Engineer: The target is a restriction endonuclease from Paenibacillus, possibly just one domain of it: MKKLTDAQILYADARTLSGTDFERLMELYYIDQGYTVQRVGGSGDHEVDLILKGKEGYKIAVQCKRWKQDVGNDIVLRLKAGKQVHGCYDAWIVTTSNFTKAAKEAADKLNIKLINGLSLDDRLKRWEQG

The starting design is a minibinder of 82 residues: MSVKVMRAAVRIMSILKKYAGIKDKEELFQAVKDEFSPKERKKLRKILKNMSEEEIEEFANFFDNKLIREVFYEFIEYLKKQ

Predicted starting complex, target first:
Amino acid sequence: MKKLTDAQILYADARTLSGTDFERLMELYYIDQGYTVQRVGGSGDHEVDLILKGKEGYKIAVQCKRWKQDVGNDIVLRLKAGKQVHGCYDAWIVTTSNFTKAAKEAADKLNIKLINGLSLDDRLKRWEQG
Amino acid sequence: MSVKVMRAAVRIMSILKKYAGIKDKEELFQAVKDEFSPKERKKLRKILKNMSEEEIEEFANFFDNKLIREVFYEFIEYLKKQ
Repeated sequence: MKKLTDAQILYADARTLSGTDFERLMELYYIDQGYTVQRVGGSGDHEVDLILKGKEGYKIAVQCKRWKQDVGNDIVLRLKAGKQVHGCYDAWIVTTSNFTKAAKEAADKLNIKLINGLSLDDRLKRWEQG
Repeated sequence: MSVKVMRAAVRIMSILKKYAGIKDKEELFQAVKDEFSPKERKKLRKILKNMSEEEIEEFANFFDNKLIREVFYEFIEYLKKQ
């Protein structure tokens, strides 16, 4: 996998990025939105990719999925556990694709925010213009 | 280098790619300039004013095309001097 600079990541279409570079794109995005961002690293187990901390000190666990396939229920349940392990108040999943019906139902019950590819595209487009 | 600076540079790069078919330097520069209102150019000046030559070169090196690299550099310098 070719390593991209931050400039190259920002220039690329998000759907063409490796999973790791997509995580970096989202890190850069949330930094610019005003969050302090911690990238959570670990080989083989990526239940939480980013921890965001806003001005009020609340922590948000974020999982980033650059997938062509819909994100399933298992990912939502894993993030719920990761949120608790990292002491976060909120949890978000961001994907370039969509979510299964089961994932949406679980996220609603677990109060986990889902950001699908269309919503992400809108956010990135507004970010590029502003 | 801040995210705001990188985003501004990348936006200018994307516009240059859009107009890469233009082979005349002054025509290319003008096409890029016209993509931004005067108000937007003033905002870009504020963002880009402290961008170093080394930072400009980092982005310019995305392009193999000498004309595009020259216009990128000159347009950023133009914006900084407004």

Where do they meet?

Analyst: The binder's first helix lies against a largely helical site. Target A7, L10, Y11 and W127 offer hydrophobic surface, which binder V3, M6, V10 and M13 help cover, while binder K4 and R7 form salt bridges with target D32. Binder F59 and F62 also pack around target A7. All structures and outcomes here are computed, with a model's rating of the interface deciding each verdict in place of an experiment.

Engineer: Take the starting design as the reference, meaning the best so far. What does M to E at position 6 do?

Analyst: Predicted affinity falls. Binder M6, in the first helix, packs against target D6 and L10, whereas the mutant has no reliable modelled placement. A carboxylate is probably a poor neighbour for both an aspartate and a leucine. The reference keeps M6.

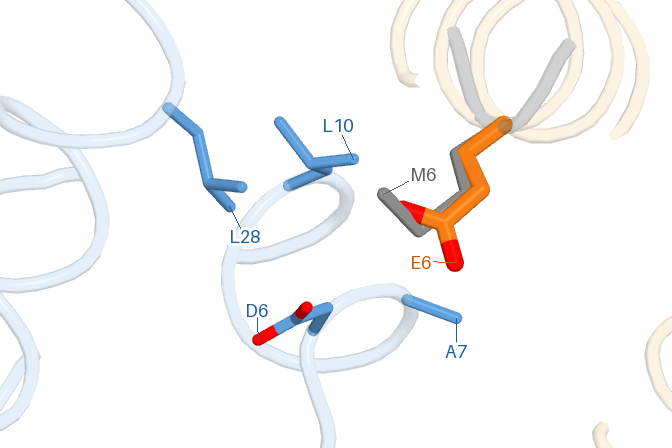
M to E at binder position 6, near target D6, A7, L10 and L28, with the old side chain gray, the new one orange and target residues blue. Each close-up shows one of several predicted models, with close polar atoms joined by dashes; the text goes by what most predictions agree on, which may be fewer bonds.

Engineer: And F to I at position 62?

Analyst: Computed binding goes up, and this mutant becomes the reference. From its loop, I62 covers target A7, Q8 and Y11 just as F62 does. Elsewhere, binder S14 gains a hydrogen bond to target E128, binder V3 leaves target W127, and binder K4 loses its salt bridge. The smaller hydrophobic side chain may let the binder settle differently, though the contacts alone don't explain the gain.

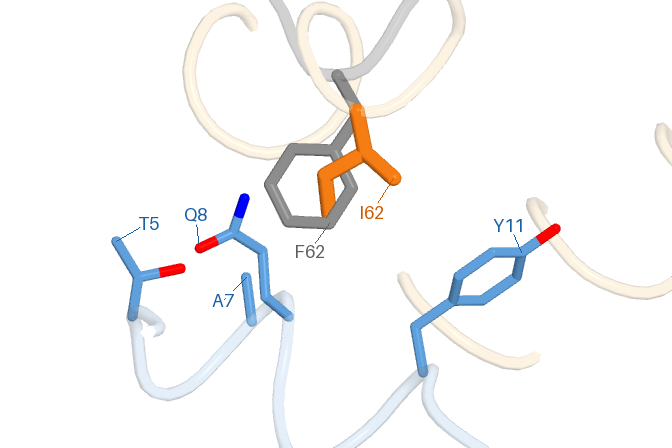
F to I at binder position 62, with target T5, A7, Q8 and Y11.

Engineer: How does R to N at position 7 compare?

Analyst: It underperforms in silico. Binder R7 reaches from the first helix to form a salt bridge with target D32, pack against target W127 and hydrogen-bond to that tryptophan's backbone. With N7, the model cannot place the binder with confidence. Asparagine is short and neutral, so it presumably cannot span those partners. R7 stays.

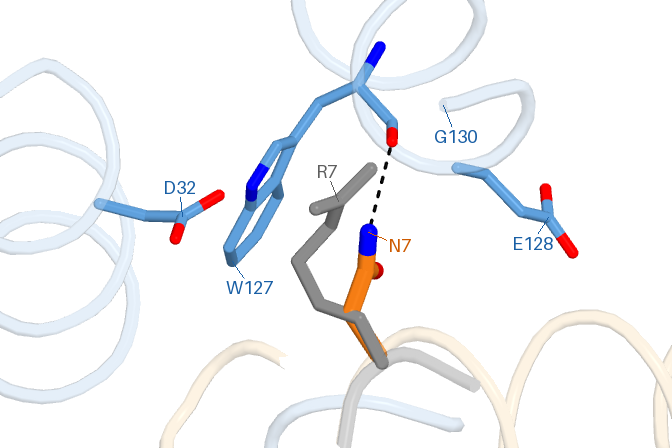
R to N at binder position 7, with target D32, W127, E128 and G130.

Engineer: What about M to H at position 13?

Analyst: Predicted affinity falls sharply, so the mutation is dropped. Binder M13, further along the first helix, rests against target Y11, and the histidine mutant yields no dependable complex. A rigid, polar ring may be unable to follow the tyrosine's surface as flexible methionine can.

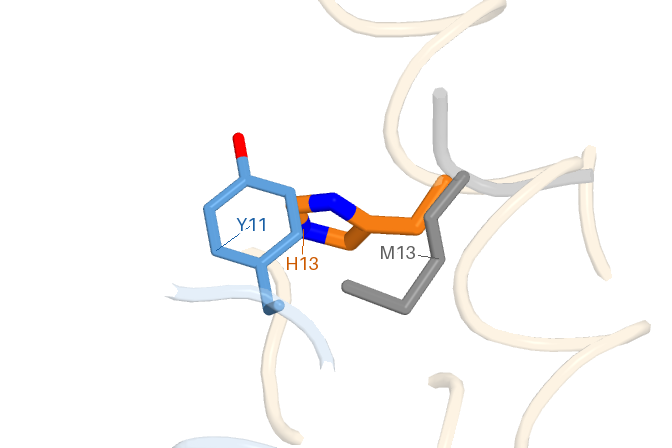
M to H at binder position 13, beside target Y11.

Engineer: Back at the arginine, what comes of R to Y at position 7?

Analyst: That mutant is far inferior by the score and is set aside. Its docking is uncertain, so no new contacts can be set against those of R7 with target D32 and W127. Tyrosine has bulk and can donate a hydrogen bond, but like asparagine it lacks a positive charge. Together they suggest that charge on a long, flexible arm matters here.

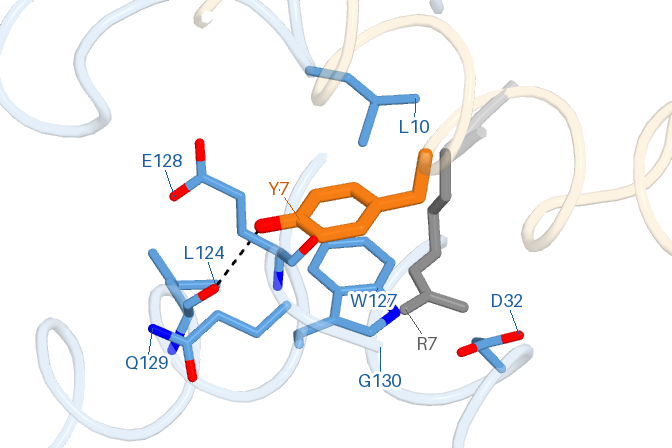
R to Y at binder position 7, with target L10, D32, L124, W127, E128, Q129 and G130.

Engineer: And M to W at position 13?

Analyst: It is expected to reduce affinity, though less than histidine. The methionine's packing on target Y11 gives way to a complex the model is unsure of. Tryptophan remains largely hydrophobic, but its broad rings may be too bulky for this spot. The reference is unchanged.

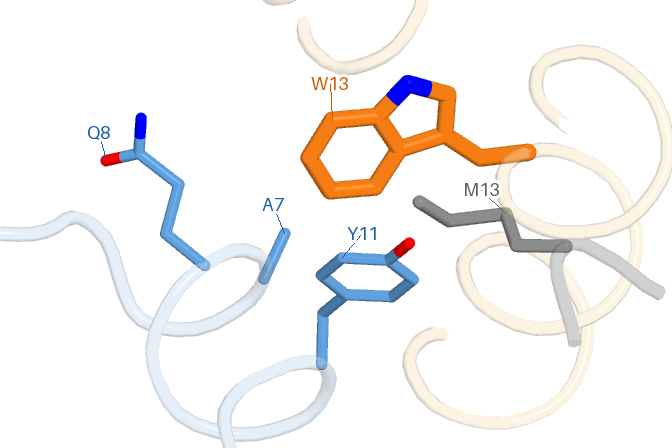
M to W at binder position 13, with target A7, Q8 and Y11.

Engineer: What happens with M to R at position 13?

Analyst: Computed binding goes down steeply, again without a trustworthy arrangement, and M13 stays. Arginine is flexible, but it brings a charge to where methionine meets target Y11. The substitutions here suggest a need for a slim, nonpolar side chain, with polarity costing more than bulk.

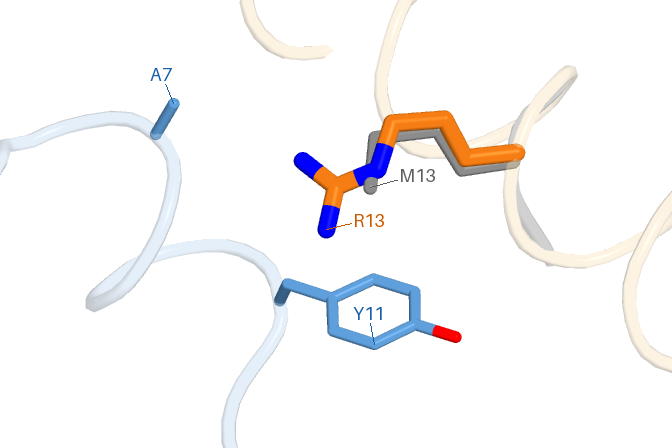
M to R at binder position 13, with target A7 and Y11.

Engineer: One residue along, how does S to K at position 14 fare?

Analyst: It outperforms the reference in silico and replaces it, so I62 and K14 are both carried forward. Binder S14 offers a hydrogen bond to target E128. Lysine forms a salt bridge with that glutamate and packs against both it and target Y11, while binder V3 picks up target I31. Lysine likely suits the position because its hydrocarbon stem can lie on the ring as its charged tip meets the acid.

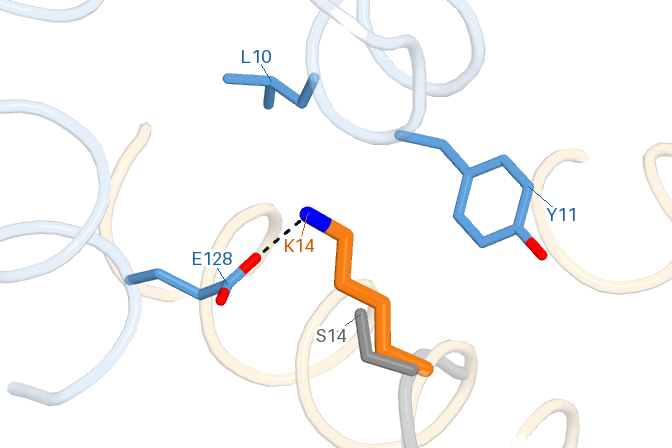
S to K at binder position 14, with target L10, Y11 and E128.

Engineer: What about F to V at position 59?

Analyst: Predicted affinity rises by a large margin, and V59 joins the reference. Binder F59, in the fourth helix, packs on target A7, which valine only grazes. However, binder M6 and V10 now reach that alanine, and binder E58 meets target T5. In exchange, binder M6 leaves target D6, binder M13 leaves target Y11, and binder I62 leaves target Q8. My inference is that the phenyl ring acts as a spacer, and removing it lets its neighbours close in around target A7.

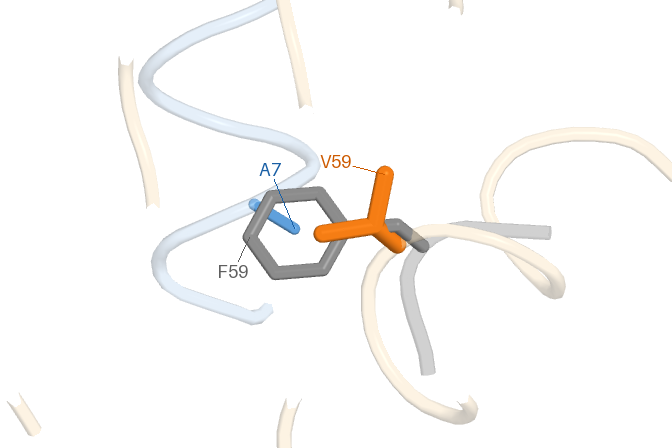
F to V at binder position 59, beside target A7.

Engineer: Does Y to N at position 19 change anything?

Analyst: Computed binding stays about level. The position belongs to the binder's first helix, but neither side chain makes lasting contact with the target, which probably explains the indifference. The reference retains Y19.

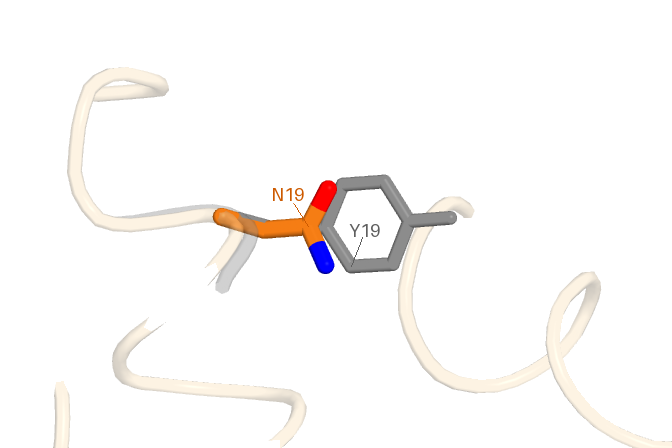
Y to N at binder position 19, with no target residue close enough to draw.

Engineer: And E to H at position 35?

Analyst: The mutant is comparable by the score and isn't adopted. In the binder's second helix, neither glutamate nor histidine engages the target steadily, so removing the negative charge has no evident interaction to disturb.

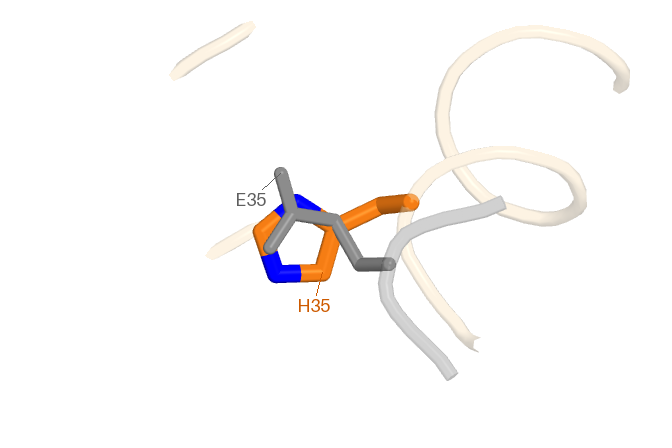
E to H at binder position 35, where no target residue is near enough to appear.

Engineer: How about V to T at position 3?

Analyst: Predicted affinity falls, and V3 stays. Near the start of the first helix, this valine packs against target L28, I31 and D32. Threonine hydrogen-bonds to target D32 but gives up that packing. The two are similar in shape, so the result suggests that a methyl facing leucine and isoleucine is worth more here than a hydroxyl and its new bond.

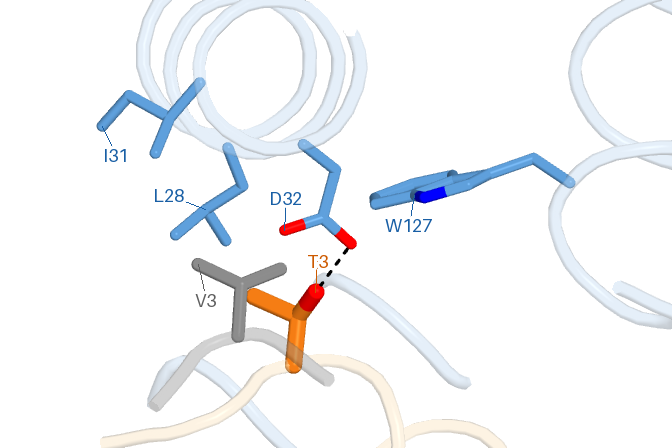
V to T at binder position 3, with target L28, I31, D32 and W127.

Engineer: What does K to E at position 43 do?

Analyst: It performs about the same in silico, leaving the reference as it is. Binder K43, in the third helix, hydrogen-bonds to the backbone of target G130 in the starting design, but by now only brushes that residue. Glutamate makes no steady contact. Such a marginal touch apparently tolerates even a charge reversal.

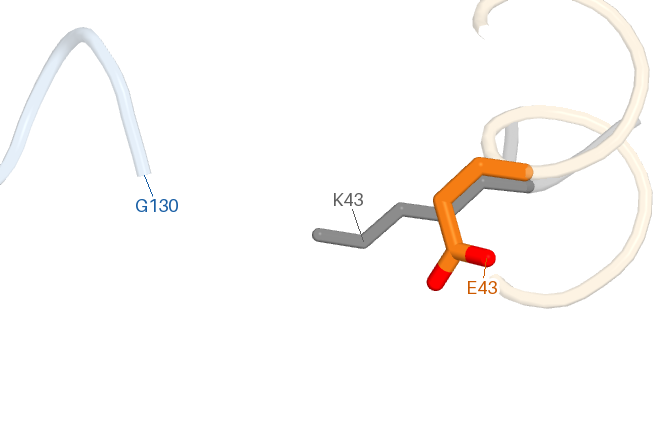
K to E at binder position 43, near target G130.

Engineer: And R to S at position 11?

Analyst: Predicted affinity is essentially unchanged, so the mutation isn't kept. Binder R11, in the first helix, skims target E128 and Q129, and serine loses that light touch. Elsewhere, binder I62 gains a backbone hydrogen bond to target Q8. This arginine seems to contribute little, despite the nearby acid.

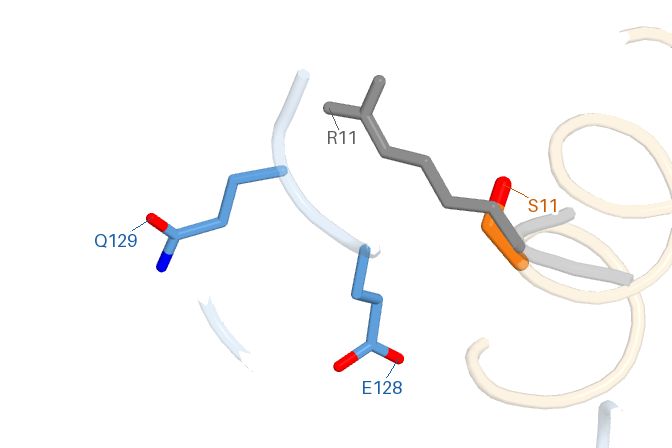
R to S at binder position 11, with target E128 and Q129.

Engineer: What about R to N at position 11?

Analyst: Computed binding holds roughly steady, and R11 remains. Where arginine makes only glancing contact, asparagine packs on target E128 and hydrogen-bonds to its backbone. A hydrogen bond at the rim may gain little because water can supply one too.

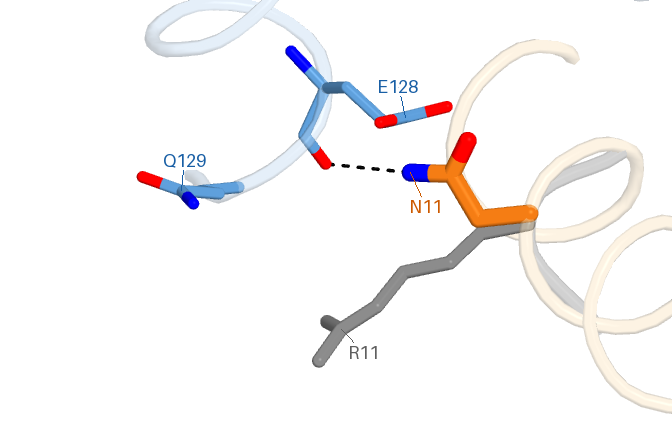
R to N at binder position 11, with target E128 and Q129.

Engineer: How does V to L at position 10 fare?

Analyst: It is inferior by the score and is left out. In the middle of the first helix, leucine packs on the same target A7, L10 and Y11 as valine, and binder V3 even regains target W127. The contacts don't account for the loss, though the longer side chain may crowd a snug fit.

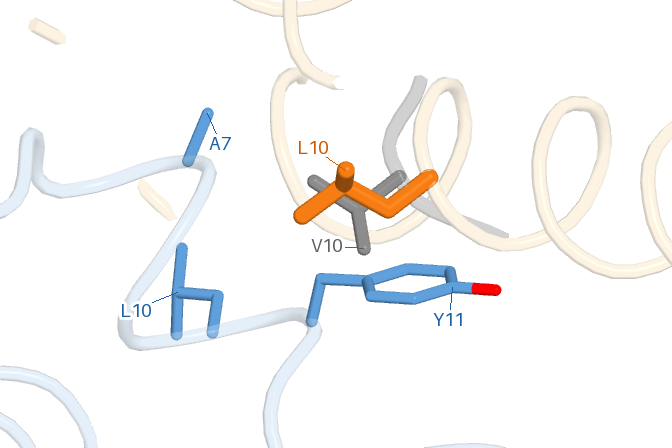
V to L at binder position 10, with target A7, L10 and Y11.

Engineer: Which design is best overall?

Analyst: The one combining F to I at position 62, S to K at position 14 and F to V at position 59. It far outperforms the starting design in silico, with a confidently modelled interface: MSVKVMRAAVRIMKILKKYAGIKDKEELFQAVKDEFSPKERKKLRKILKNMSEEEIEEVANIFDNKLIREVFYEFIEYLKKQ

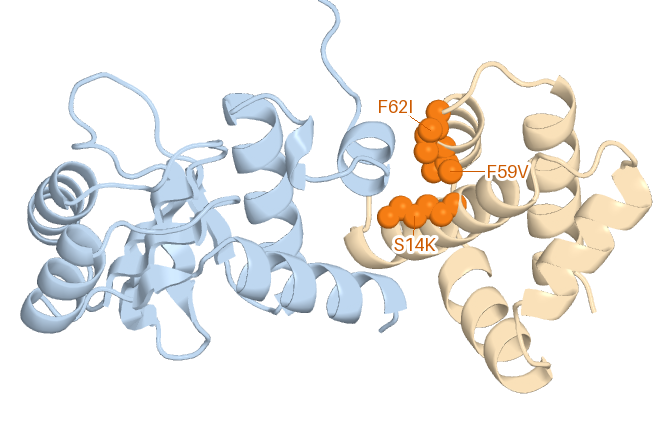
The whole final complex, with the target pale blue, the binder pale orange and side chains that differ from the start as orange spheres.

Engineer: So what does this target want from a binder?

Analyst: The predictions favor compact hydrophobic side chains around target A7, L10 and Y11: valine over leucine at binder position 10, and valine at 59 and isoleucine at 62 over phenylalanine. Binder M6 and F63 add packing, and binder E58 hydrogen-bonds to the backbone of target D6 and A7, though positions 58 and 63 are untested. Binder V3 supplies nonpolar cover for target L28 and I31.

They also favor long, positive side chains that pack as well as pair charges: binder R7 for target D32 and W127, and binder K14 for target E128 and Y11. Binder positions 11, 19, 35 and 43 appear tolerant of the changes tried.

The modelled results argue against a hydroxyl at binder position 3, an acid at 6, and neutral replacements at 7. They also discourage polar or bulky residues at 13, although those comparisons precede V59, after which binder M13 no longer packs on target Y11.